# Stepwise redesign of a minibinder against a HalOD1 output domain

The most distinctive residue of this site is a glutamate in the middle of a target strand, a negative charge in a stretch that is otherwise mostly small, polar or greasy. The target is the HalOD1 output domain-containing protein from *Salinigranum halophilum*, and the binder is a 77-residue minibinder.

Target sequence: MTNPDDDPSDGQTAAETHRYDRDTAEPCSHVVVNAVADALELSPLDLEPLYHHVDPEALDALVDRSLGASVAENTLVGFDFADCRVEVSPVDVRVVTDEVVSSK

Starting design: SSSSYTVSISKELYGGIYTMRLTLDNSNGMRIYKEKTYYIPIEELSEEEIEKLIEEIEEEFEELAEELIELFEKLAN

A model of the two together, with the target as the first chain:
Amino acid sequence: MTNPDDDPSDGQTAAETHRYDRDTAEPCSHVVVNAVADALELSPLDLEPLYHHVDPEALDALVDRSLGASVAENTLVGFDFADCRVEVSPVDVRVVTDEVVSSK
Amino acid sequence: SSSSYTVSISKELYGGIYTMRLTLDNSNGMRIYKEKTYYIPIEELSEEEIEKLIEEIEEEFEELAEELIELFEKLAN
């Protein structure tokens, strides 16, 4: 049973994390689209619309609704978009791609 | 289509630090995690004041949880 050559990881699928800082003046939904496009080396216009997977206004409200009487808080919203794992916090967007070695 | 989702809420009070956590997960890989930490000045407050403050914190968190669930449903569209 199992040696490295029989590993189901045929076709390289190494995860790679791309991190994009957020400016608080920028809606996070805009950062997500641009971050994913950049991580995939595509134009944002080549991606399927974000709203097909997540409501952009709900995403913005979730991430930007962090103020209150607490002394500390943490928010993380995660979802899949354009075959990437996307994780959004108040300070950054993280895009996890499958590092696909392809001969295009 | 109907998808199940998990709601997890936990509360922790330690040394005047009160932490409340909420996680929402569905079968499509969508997740919300929210954590809020509050300081309760237990050396400066009476037992009655502490209980009232905790009740106010829990009420705020319940309102937040209701709003996050609504947004989670909108997030999934």
């Amino acid at each position: 049973m199992t040696n490295p050559d029989d590993d189901p990881s045929d076709g390289q699928t190494a995860a790679e994390t791309h991190r994009y800082d957020r400016d608080t003046a920028e809606p996070c939904s805009h950062v997500v689209v641009n971050a994913v496009a950049d991580a995939l080396e595509l134009s944002p216009l080549d991606l399927e619309p974000l709203y097909h997977h997540v409501d952009p206004e709900a995403l913005d409200a979730l991430v930007d609704r962090s103020l209150g009487a607490s002394v500390a808080e943490n928010t993380l919203v995660g979802f899949d978009f354009a075959d990437c794992r996307v994780e959004v916090s108040p300070v950054d967007v993280r895009v996890v791609t499958d590092e696909v070695v392809s001969s295009k | 289509s109907s998808s199940s989702y998990t709601v997890s809420i936990s509360k922790e009070l330690y040394g005047g630090i009160y932490t409340m956590r909420l996680t929402l997960d569905n079968s499509n890989g969508m997740r919300i995690y929210k954590e809020k930490t509050y300081y309760i000045p237990i050396e400066e407050l009476s037992e009655e004041e502490i209980e009232k403050l905790i009740e106010e914190i829990e009420e705020e968190f319940e309102e937040l949880a209701e709003e996050l669930i609504e947004l989670f449903e909108k997030l999934a569209n």

That glutamate is target Glu73. Binder strand 3 runs alongside its strand, and backbone hydrogen bonds link binder residues 31, 33, 35 and 37 to target residues between Val71 and Gly78. Binder helix 1 covers a second, greasier surface, made largely of target residues Val54, Ala58, Leu59, Ala61 and Leu62. Between the two lies target Arg65, which forms a salt bridge with binder Glu67.

Each step below changes the best design so far, called the baseline. Structures and outcomes alike are computed; nothing here has been tested at the bench.

## 1. Step 1: R31Y

The substitution R31Y, on binder strand 3, is predicted to leave binding about equivalent to the baseline, which stays as it was. Arg31 offers only its backbone hydrogen bond to target Gly78. Tyr31 keeps that bond, packs on target Leu76, Val77 and Gly78, and adds a hydrogen bond to target Glu87. Elsewhere, binder Lys36 loses its salt bridge with target Glu73, a loss that may offset the gain.

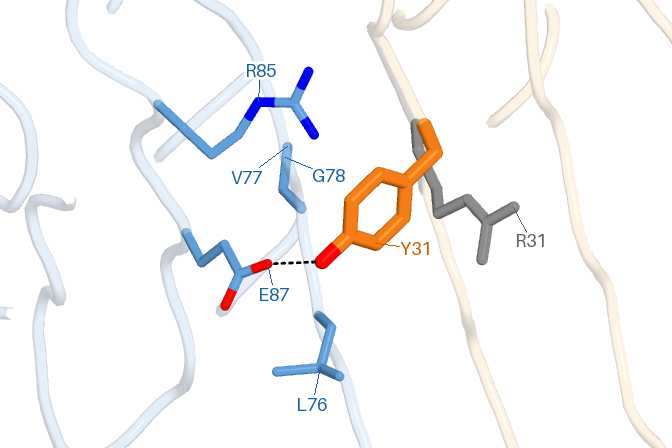
Close-up of R31Y, with the old side chain gray, the new one orange and target residues Leu76, Val77, Gly78, Arg85 and Glu87 blue. Each close-up shows one of several predicted models, with close polar atoms joined by dashes; a bond that most other predictions lack is treated as absent in the text.

## 2. Step 2: L75I

According to the prediction, the L75I variant binds the target about as well as the baseline, and it is not carried forward. Residue 75 lies near the end of binder helix 1. Leu75 packs on target Val54, Leu59 and Leu62 and has a backbone hydrogen bond with Asp55. Ile75 packs on Val54, Ala58 and Leu62 without that bond. One branched, greasy side chain replaces another, which probably explains the small effect.

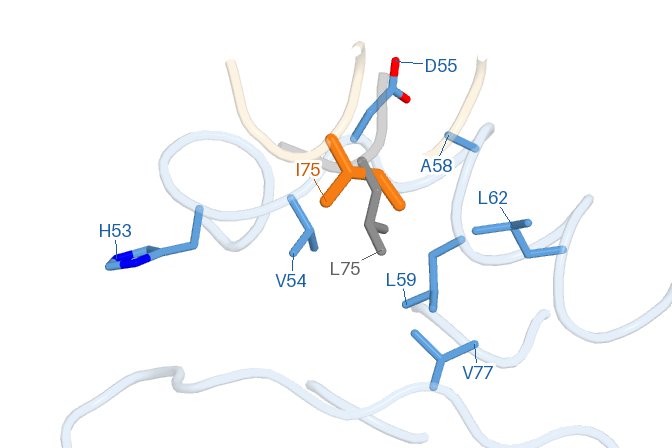
Close-up of L75I with target residues His53, Val54, Asp55, Ala58, Leu59, Leu62 and Val77.

## 3. Step 3: L75W

With L75W, the modelled hold of the binder on the target is essentially unchanged, so the baseline stands. Trp75 still packs on target Val54 but exchanges Leu59 and Leu62 for Val77, and the backbone hydrogen bond with Asp55 is gone. Nearby, binder Lys74 gains a salt bridge with Asp55. The large ring remains nonpolar, so the site may simply accommodate it in a different way.

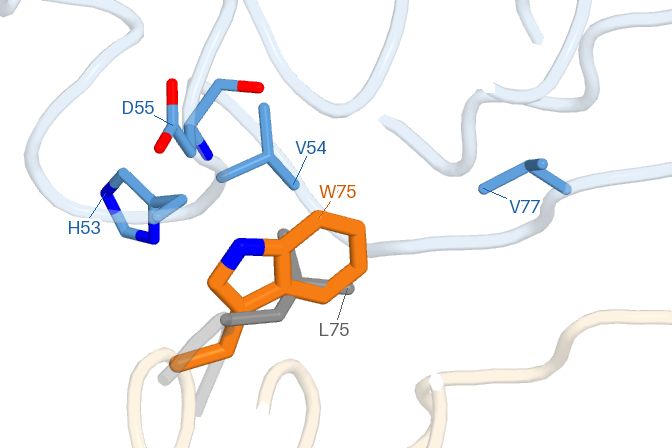
Close-up of L75W with target residues His53, Val54, Asp55 and Val77, the old binder laid onto the new pose.

## 4. Step 4: N77A

The substitution N77A, at the last residue of the binder, gives a predicted affinity that is maintained; the baseline is kept. The Asn77 side chain makes a hydrogen bond to the backbone of target Tyr51. Ala77 has no lasting contact with the target at all. The inference is that this single polar contact at the chain end contributes little.

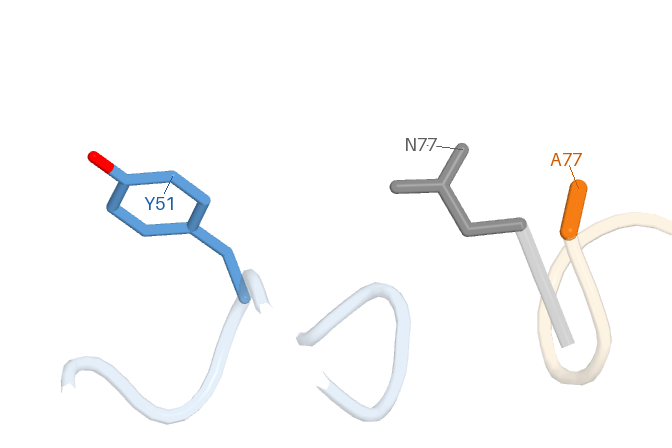
Close-up of N77A with target residue Tyr51.

## 5. Step 5: Y33F/E35R/Y39V

When Y33F/E35R/Y39V is introduced into the baseline, predicted binding is left about the same, and none of the three substitutions is retained. All lie on binder strand 3. Phe33 and Arg35 preserve the backbone hydrogen bonds with target Leu76 and Asn74, and Phe33 also packs on Leu76. Val39 packs on target Val71, where Tyr39 makes only slight contact. On the helix, binder Leu68 loses its packing on target Leu62. Because the changes came together, individual effects could be cancelling out.

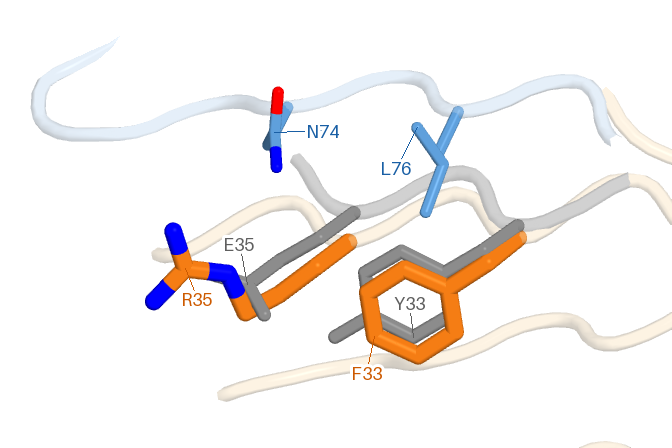
Close-up of Y33F and E35R with target residues Asn74 and Leu76.

## 6. Step 6: K34H

The substitution K34H, at the center of binder strand 3, is predicted to be far better than the baseline and becomes the new one. Lys34 has side-chain hydrogen bonds to target Thr75 and to the backbone of Arg65, and packs on Thr75. His34 bonds to both Glu73 and Thr75 and packs on Arg65 and Glu73. The gain comes even though binder Lys36 loses its salt bridge with Glu73. A likely reason is that a compact, polar ring suits this mixed patch better than a long, charged chain.

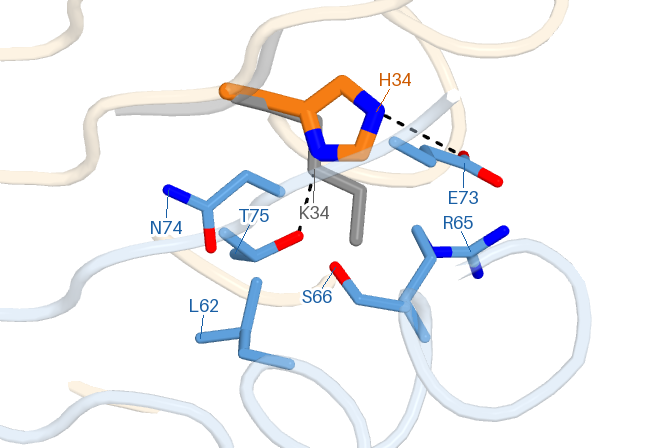
Close-up of K34H with target residues Leu62, Arg65, Ser66, Glu73, Asn74 and Thr75.

## 7. Step 7: R31Y

According to the prediction, the R31Y variant, now built on His34, binds the target better than the baseline and replaces it. Arg31 again contributes only the backbone hydrogen bond with target Gly78. Tyr31 retains it and packs on Leu76, Val77, Gly78 and Arg85. The same substitution was neutral in the starting design. There it coincided with the loss of the Lys36–Glu73 salt bridge, which is already absent here; that may be why the benefit now shows.

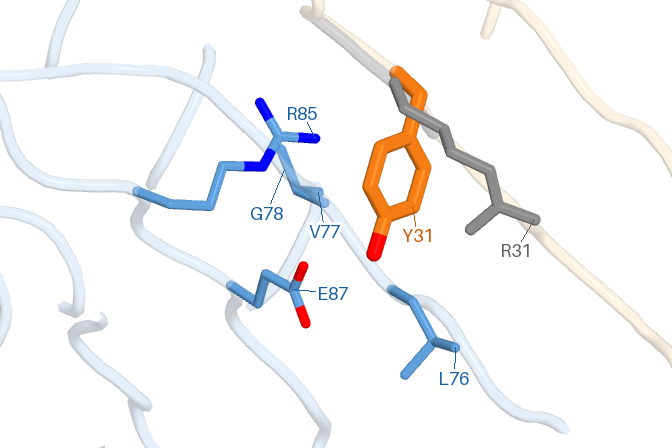
Close-up of R31Y with target residues Leu76, Val77, Gly78, Arg85 and Glu87.

## 8. Step 8: E35S

With E35S, the hold of the binder on the target is predicted to loosen, and the baseline keeps Glu35. Ser35 preserves the backbone hydrogen bond with target Asn74, so the direct contact does not explain the result. The changes lie further along the strand: binder Tyr31 leaves Leu76 and Val77 for Glu87, and binder Gly29 loses its backbone hydrogen bond to target Arg85. The loss of nonpolar contact around Tyr31 may account for the poorer result.

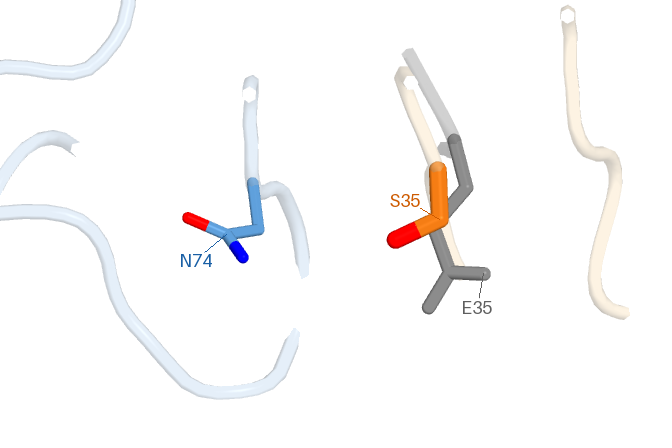
Close-up of E35S with target residue Asn74.

## 9. Step 9: L64F

The substitution L64F, on binder helix 1, gives a predicted affinity that is much worse, and Leu64 is retained. Leu64 makes only slight contact with target Arg65 and Glu73. Phe64 grazes Arg65 alone. The larger ring therefore finds no new partner in this model, but such a small change in contacts does not explain so large a drop.

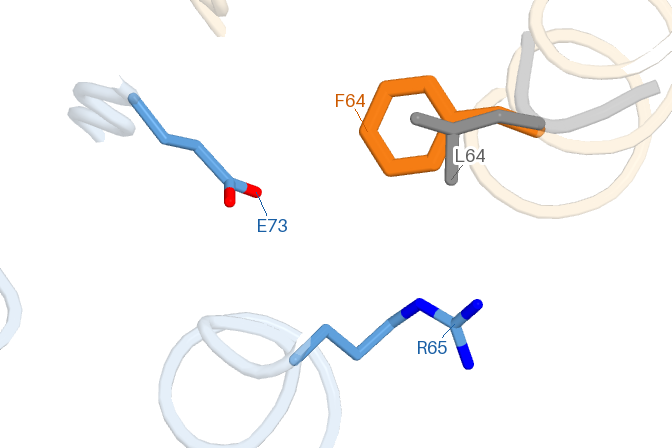
Close-up of L64F with target residues Arg65 and Glu73.

## 10. Step 10: L71K

When L71K is introduced into the baseline, binding to the target is predicted to weaken, so the substitution is dropped. Residue 71 is on the face of binder helix 1 that meets the target's greasy helix. Both Leu71 and Lys71 pack on target Ala61 and Leu62, so the list of contacts is the same. The difference is probably one of character: lysine brings a positive charge to a nonpolar surface.

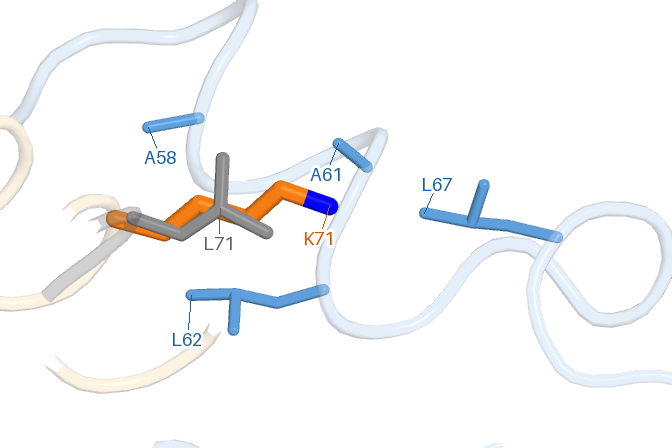
Close-up of L71K with target residues Ala58, Ala61, Leu62 and Leu67.

## 11. Step 11: K36R

The substitution K36R, on binder strand 3, is predicted to be far worse than the baseline, which keeps Lys36. On paper the contacts improve. Lys36 packs on target Glu73, while Arg36 packs on both Val71 and Glu73 and forms a salt bridge with Glu73. The contacts do not explain this outcome, and the step shows that an added salt bridge need not bring a predicted gain.

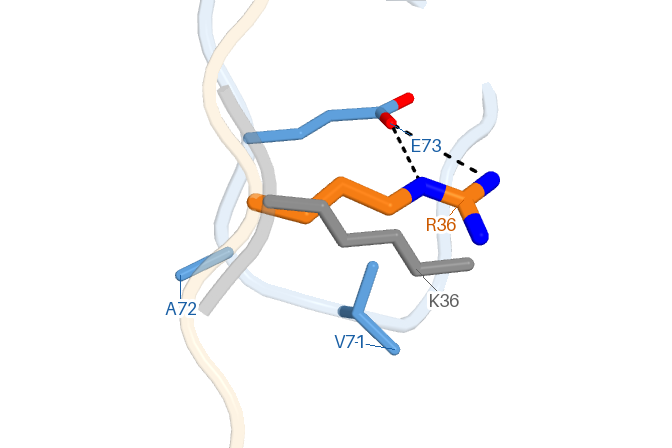
Close-up of K36R with target residues Val71, Ala72 and Glu73.

## 12. Step 12: L75Y

According to the prediction, the L75Y variant binds the target far worse than the baseline, and Leu75 remains. In this baseline Leu75 packs on target Val54, Ala58, Leu59 and Leu62 and shares a backbone hydrogen bond with Asp55. Tyr75 packs instead on His53, Val54 and Asp55, losing that bond and the greasy helix residues. The polar hydroxyl is a plausible reason why tyrosine does not settle among them.

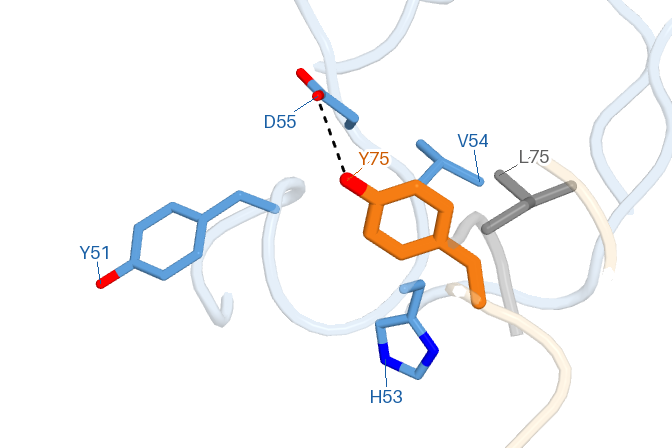
Close-up of L75Y with target residues Tyr51, His53, Val54 and Asp55, the old binder laid onto the new pose.

## 13. Step 13: L75E

With L75E, the binder's hold on the target is predicted to loosen greatly, and the substitution is not adopted. Glu75 packs only on target Val54, and its side chain makes a hydrogen bond to the backbone of Asp55. Contacts with Ala58, Leu59 and Leu62 vanish. Binder Leu71 also loses Ala61, and binder Tyr33 loses Leu76. A negative charge is a poor match for a nonpolar pocket, and here it also sits close to the acidic Asp55.

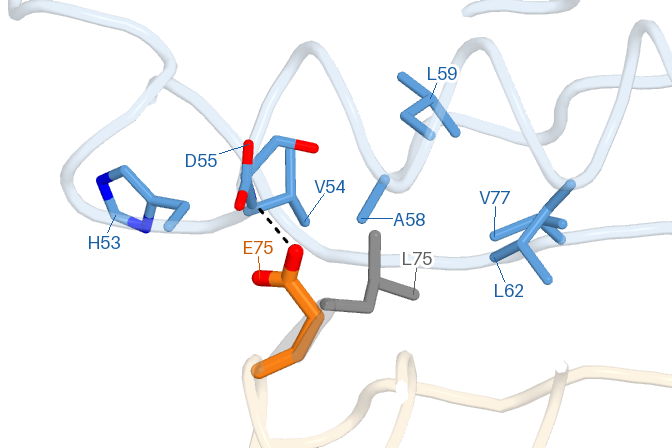
Close-up of L75E with target residues His53, Val54, Asp55, Ala58, Leu59, Leu62 and Val77.

## 14. Step 14: Y31V/Y33F/K74F

The combined substitution Y31V/Y33F/K74F gives a predicted affinity that is much worse, and the baseline is unchanged. Val31 keeps the backbone hydrogen bond with target Gly78 but loses the packing of Tyr31 on Leu76, Val77, Gly78 and Arg85. Phe33 holds the contacts of Tyr33. On the helix, Phe74 only skims target Ala58, on which Lys74 packs. The lost contacts at 31 are the most extensive, but this step cannot assign the blame to any one change.

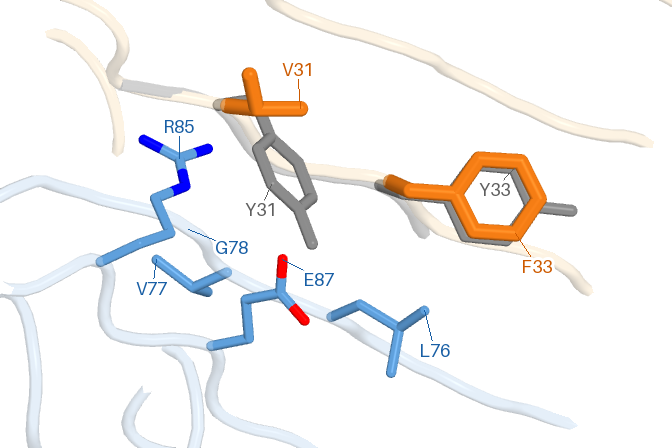
Close-up of Y31V and Y33F with target residues Leu76, Val77, Gly78, Arg85 and Glu87.

## 15. Step 15: L75F

When L75F is introduced into the baseline, predicted binding is about the same, and Leu75 stays for now. Phe75 packs on target Val54, Leu59 and Leu62, exchanges Ala58 for Val77 and Phe79, and keeps the backbone hydrogen bond with Asp55. Binder Met30 gives up its own packing on Phe79. Phenylalanine lacks the hydroxyl of tyrosine, which fits the idea that this pocket accepts size but not polarity.

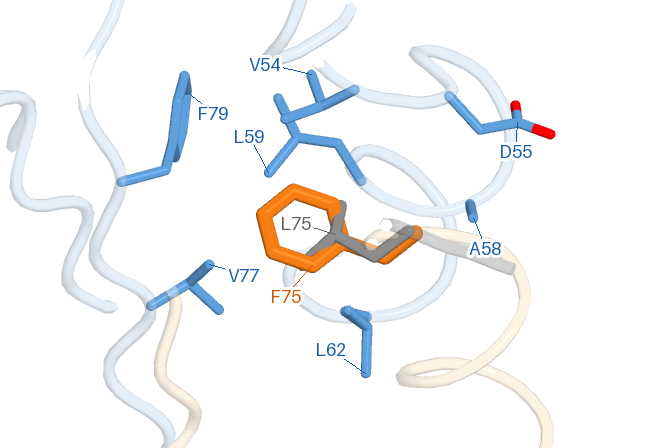
Close-up of L75F with target residues Val54, Asp55, Ala58, Leu59, Leu62, Val77 and Phe79.

## 16. Step 16: Y31L

The substitution Y31L is predicted to be far worse than the baseline, which keeps Tyr31. Leu31 retains only the backbone hydrogen bond with target Gly78; all the side-chain packing of Tyr31 disappears. Binder Met30 and Tyr33 also lose their packing on Phe79 and Leu76. Changed on its own, position 31 evidently matters in the model, probably because leucine lacks the reach of an aromatic ring.

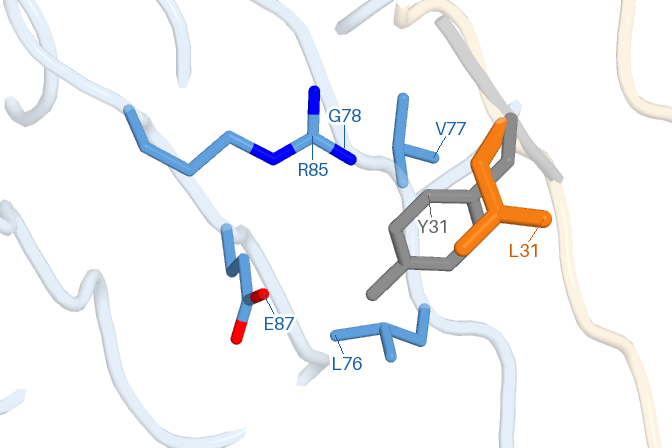
Close-up of Y31L with target residues Leu76, Val77, Gly78, Arg85 and Glu87.

## 17. Step 17: Y31F

According to the prediction, the Y31F variant binds the target worse than the baseline, though the drop is smaller than with leucine. It is not carried forward. Phe31 keeps the backbone hydrogen bond with target Gly78 and the packing on Leu76, Val77 and Gly78, while Glu87 replaces Arg85 as a neighbor. The ring thus preserves most of the contact, and the missing hydroxyl, close to charged target residues, is a likely reason for the remaining loss.

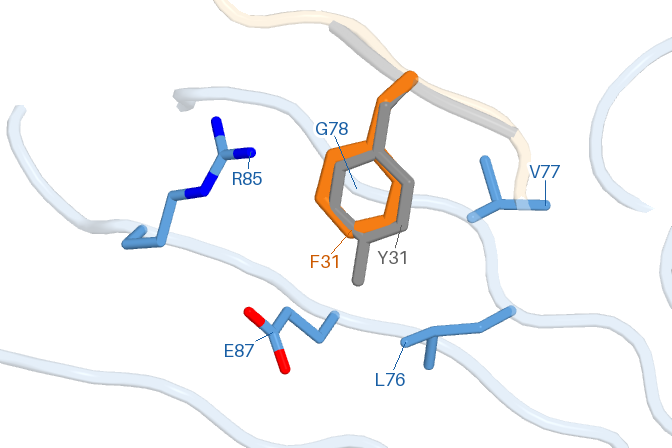
Close-up of Y31F with target residues Leu76, Val77, Gly78, Arg85 and Glu87.

## 18. Step 18: K36V/L64F/L75F

With K36V/L64F/L75F, the hold of the binder on the target is predicted to tighten, and all three substitutions enter the baseline. Val36 packs on target Leu67, Ala69 and Glu73, where Lys36 packs on Glu73 alone. Phe64 now packs on Arg65, Ser66 and Leu67. Phe75 makes the same contacts as in step 15. L64F alone was much worse and L75F alone neutral, while K36V was never tried alone, so the credit belongs to the combination. Nonpolar side chains at 36 and 64 meeting at Leu67 may be part of the reason.

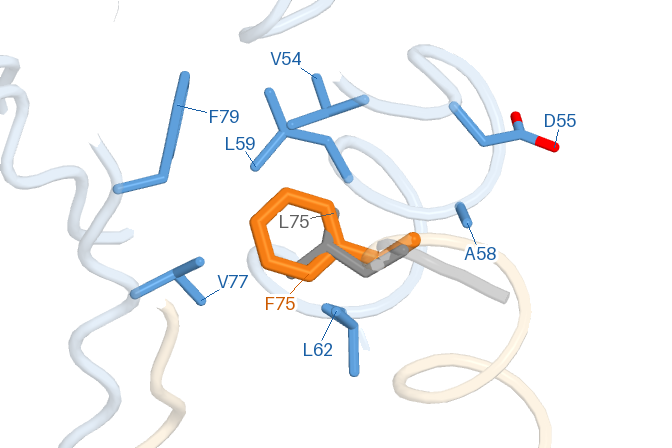
Close-up of L75F with target residues Val54, Asp55, Ala58, Leu59, Leu62, Val77 and Phe79.

## Final design

The best design overall is the one from step 18. It differs from the start by R31Y, K34H, K36V, L64F and L75F, and is predicted to bind far better than the starting design.

Final design: SSSSYTVSISKELYGGIYTMRLTLDNSNGMYIYHEVTYYIPIEELSEEEIEKLIEEIEEEFEEFAEELIELFEKFAN

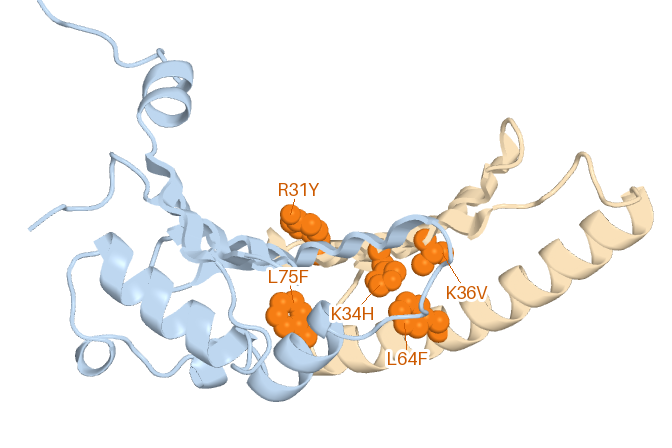
The whole final complex, with the target pale blue, the binder pale orange and the side chains that differ from the start shown as orange spheres.

## What this target wants from a binder

The predictions favor a binder strand paired with the target strand from Val71 to Gly78, and a greasy helix laid over Val54, Leu59, Ala61 and Leu62.

On the strand, position 31 calls for tyrosine once His34 is in place: phenylalanine is weaker and leucine much weaker, so both ring and hydroxyl seem to count. Position 34 favors histidine over lysine, with hydrogen bonds to target Glu73 and Thr75. At position 35, serine is worse than glutamate, though arginine was tolerated in the starting design alongside two other changes. Position 36 should not be arginine, even though it can pair with Glu73; valine works together with Phe64 and Phe75, but its own share is unknown.

On the helix, position 75 needs a nonpolar side chain. Leucine and phenylalanine are near equals, isoleucine and tryptophan were neutral in the starting design, and tyrosine and glutamate are both very unfavorable. Position 71 prefers leucine to lysine. Phenylalanine at 64 depends on its surroundings: harmful alone, acceptable within the final combination. The salt bridge from binder Glu67 to target Arg65 is present at the start and the end, but its worth was never tested.

The main things to avoid are charge or added polarity against the greasy helix, loss of the aromatic ring at 31, and the assumption that a new salt bridge or a longer list of contacts guarantees a better prediction.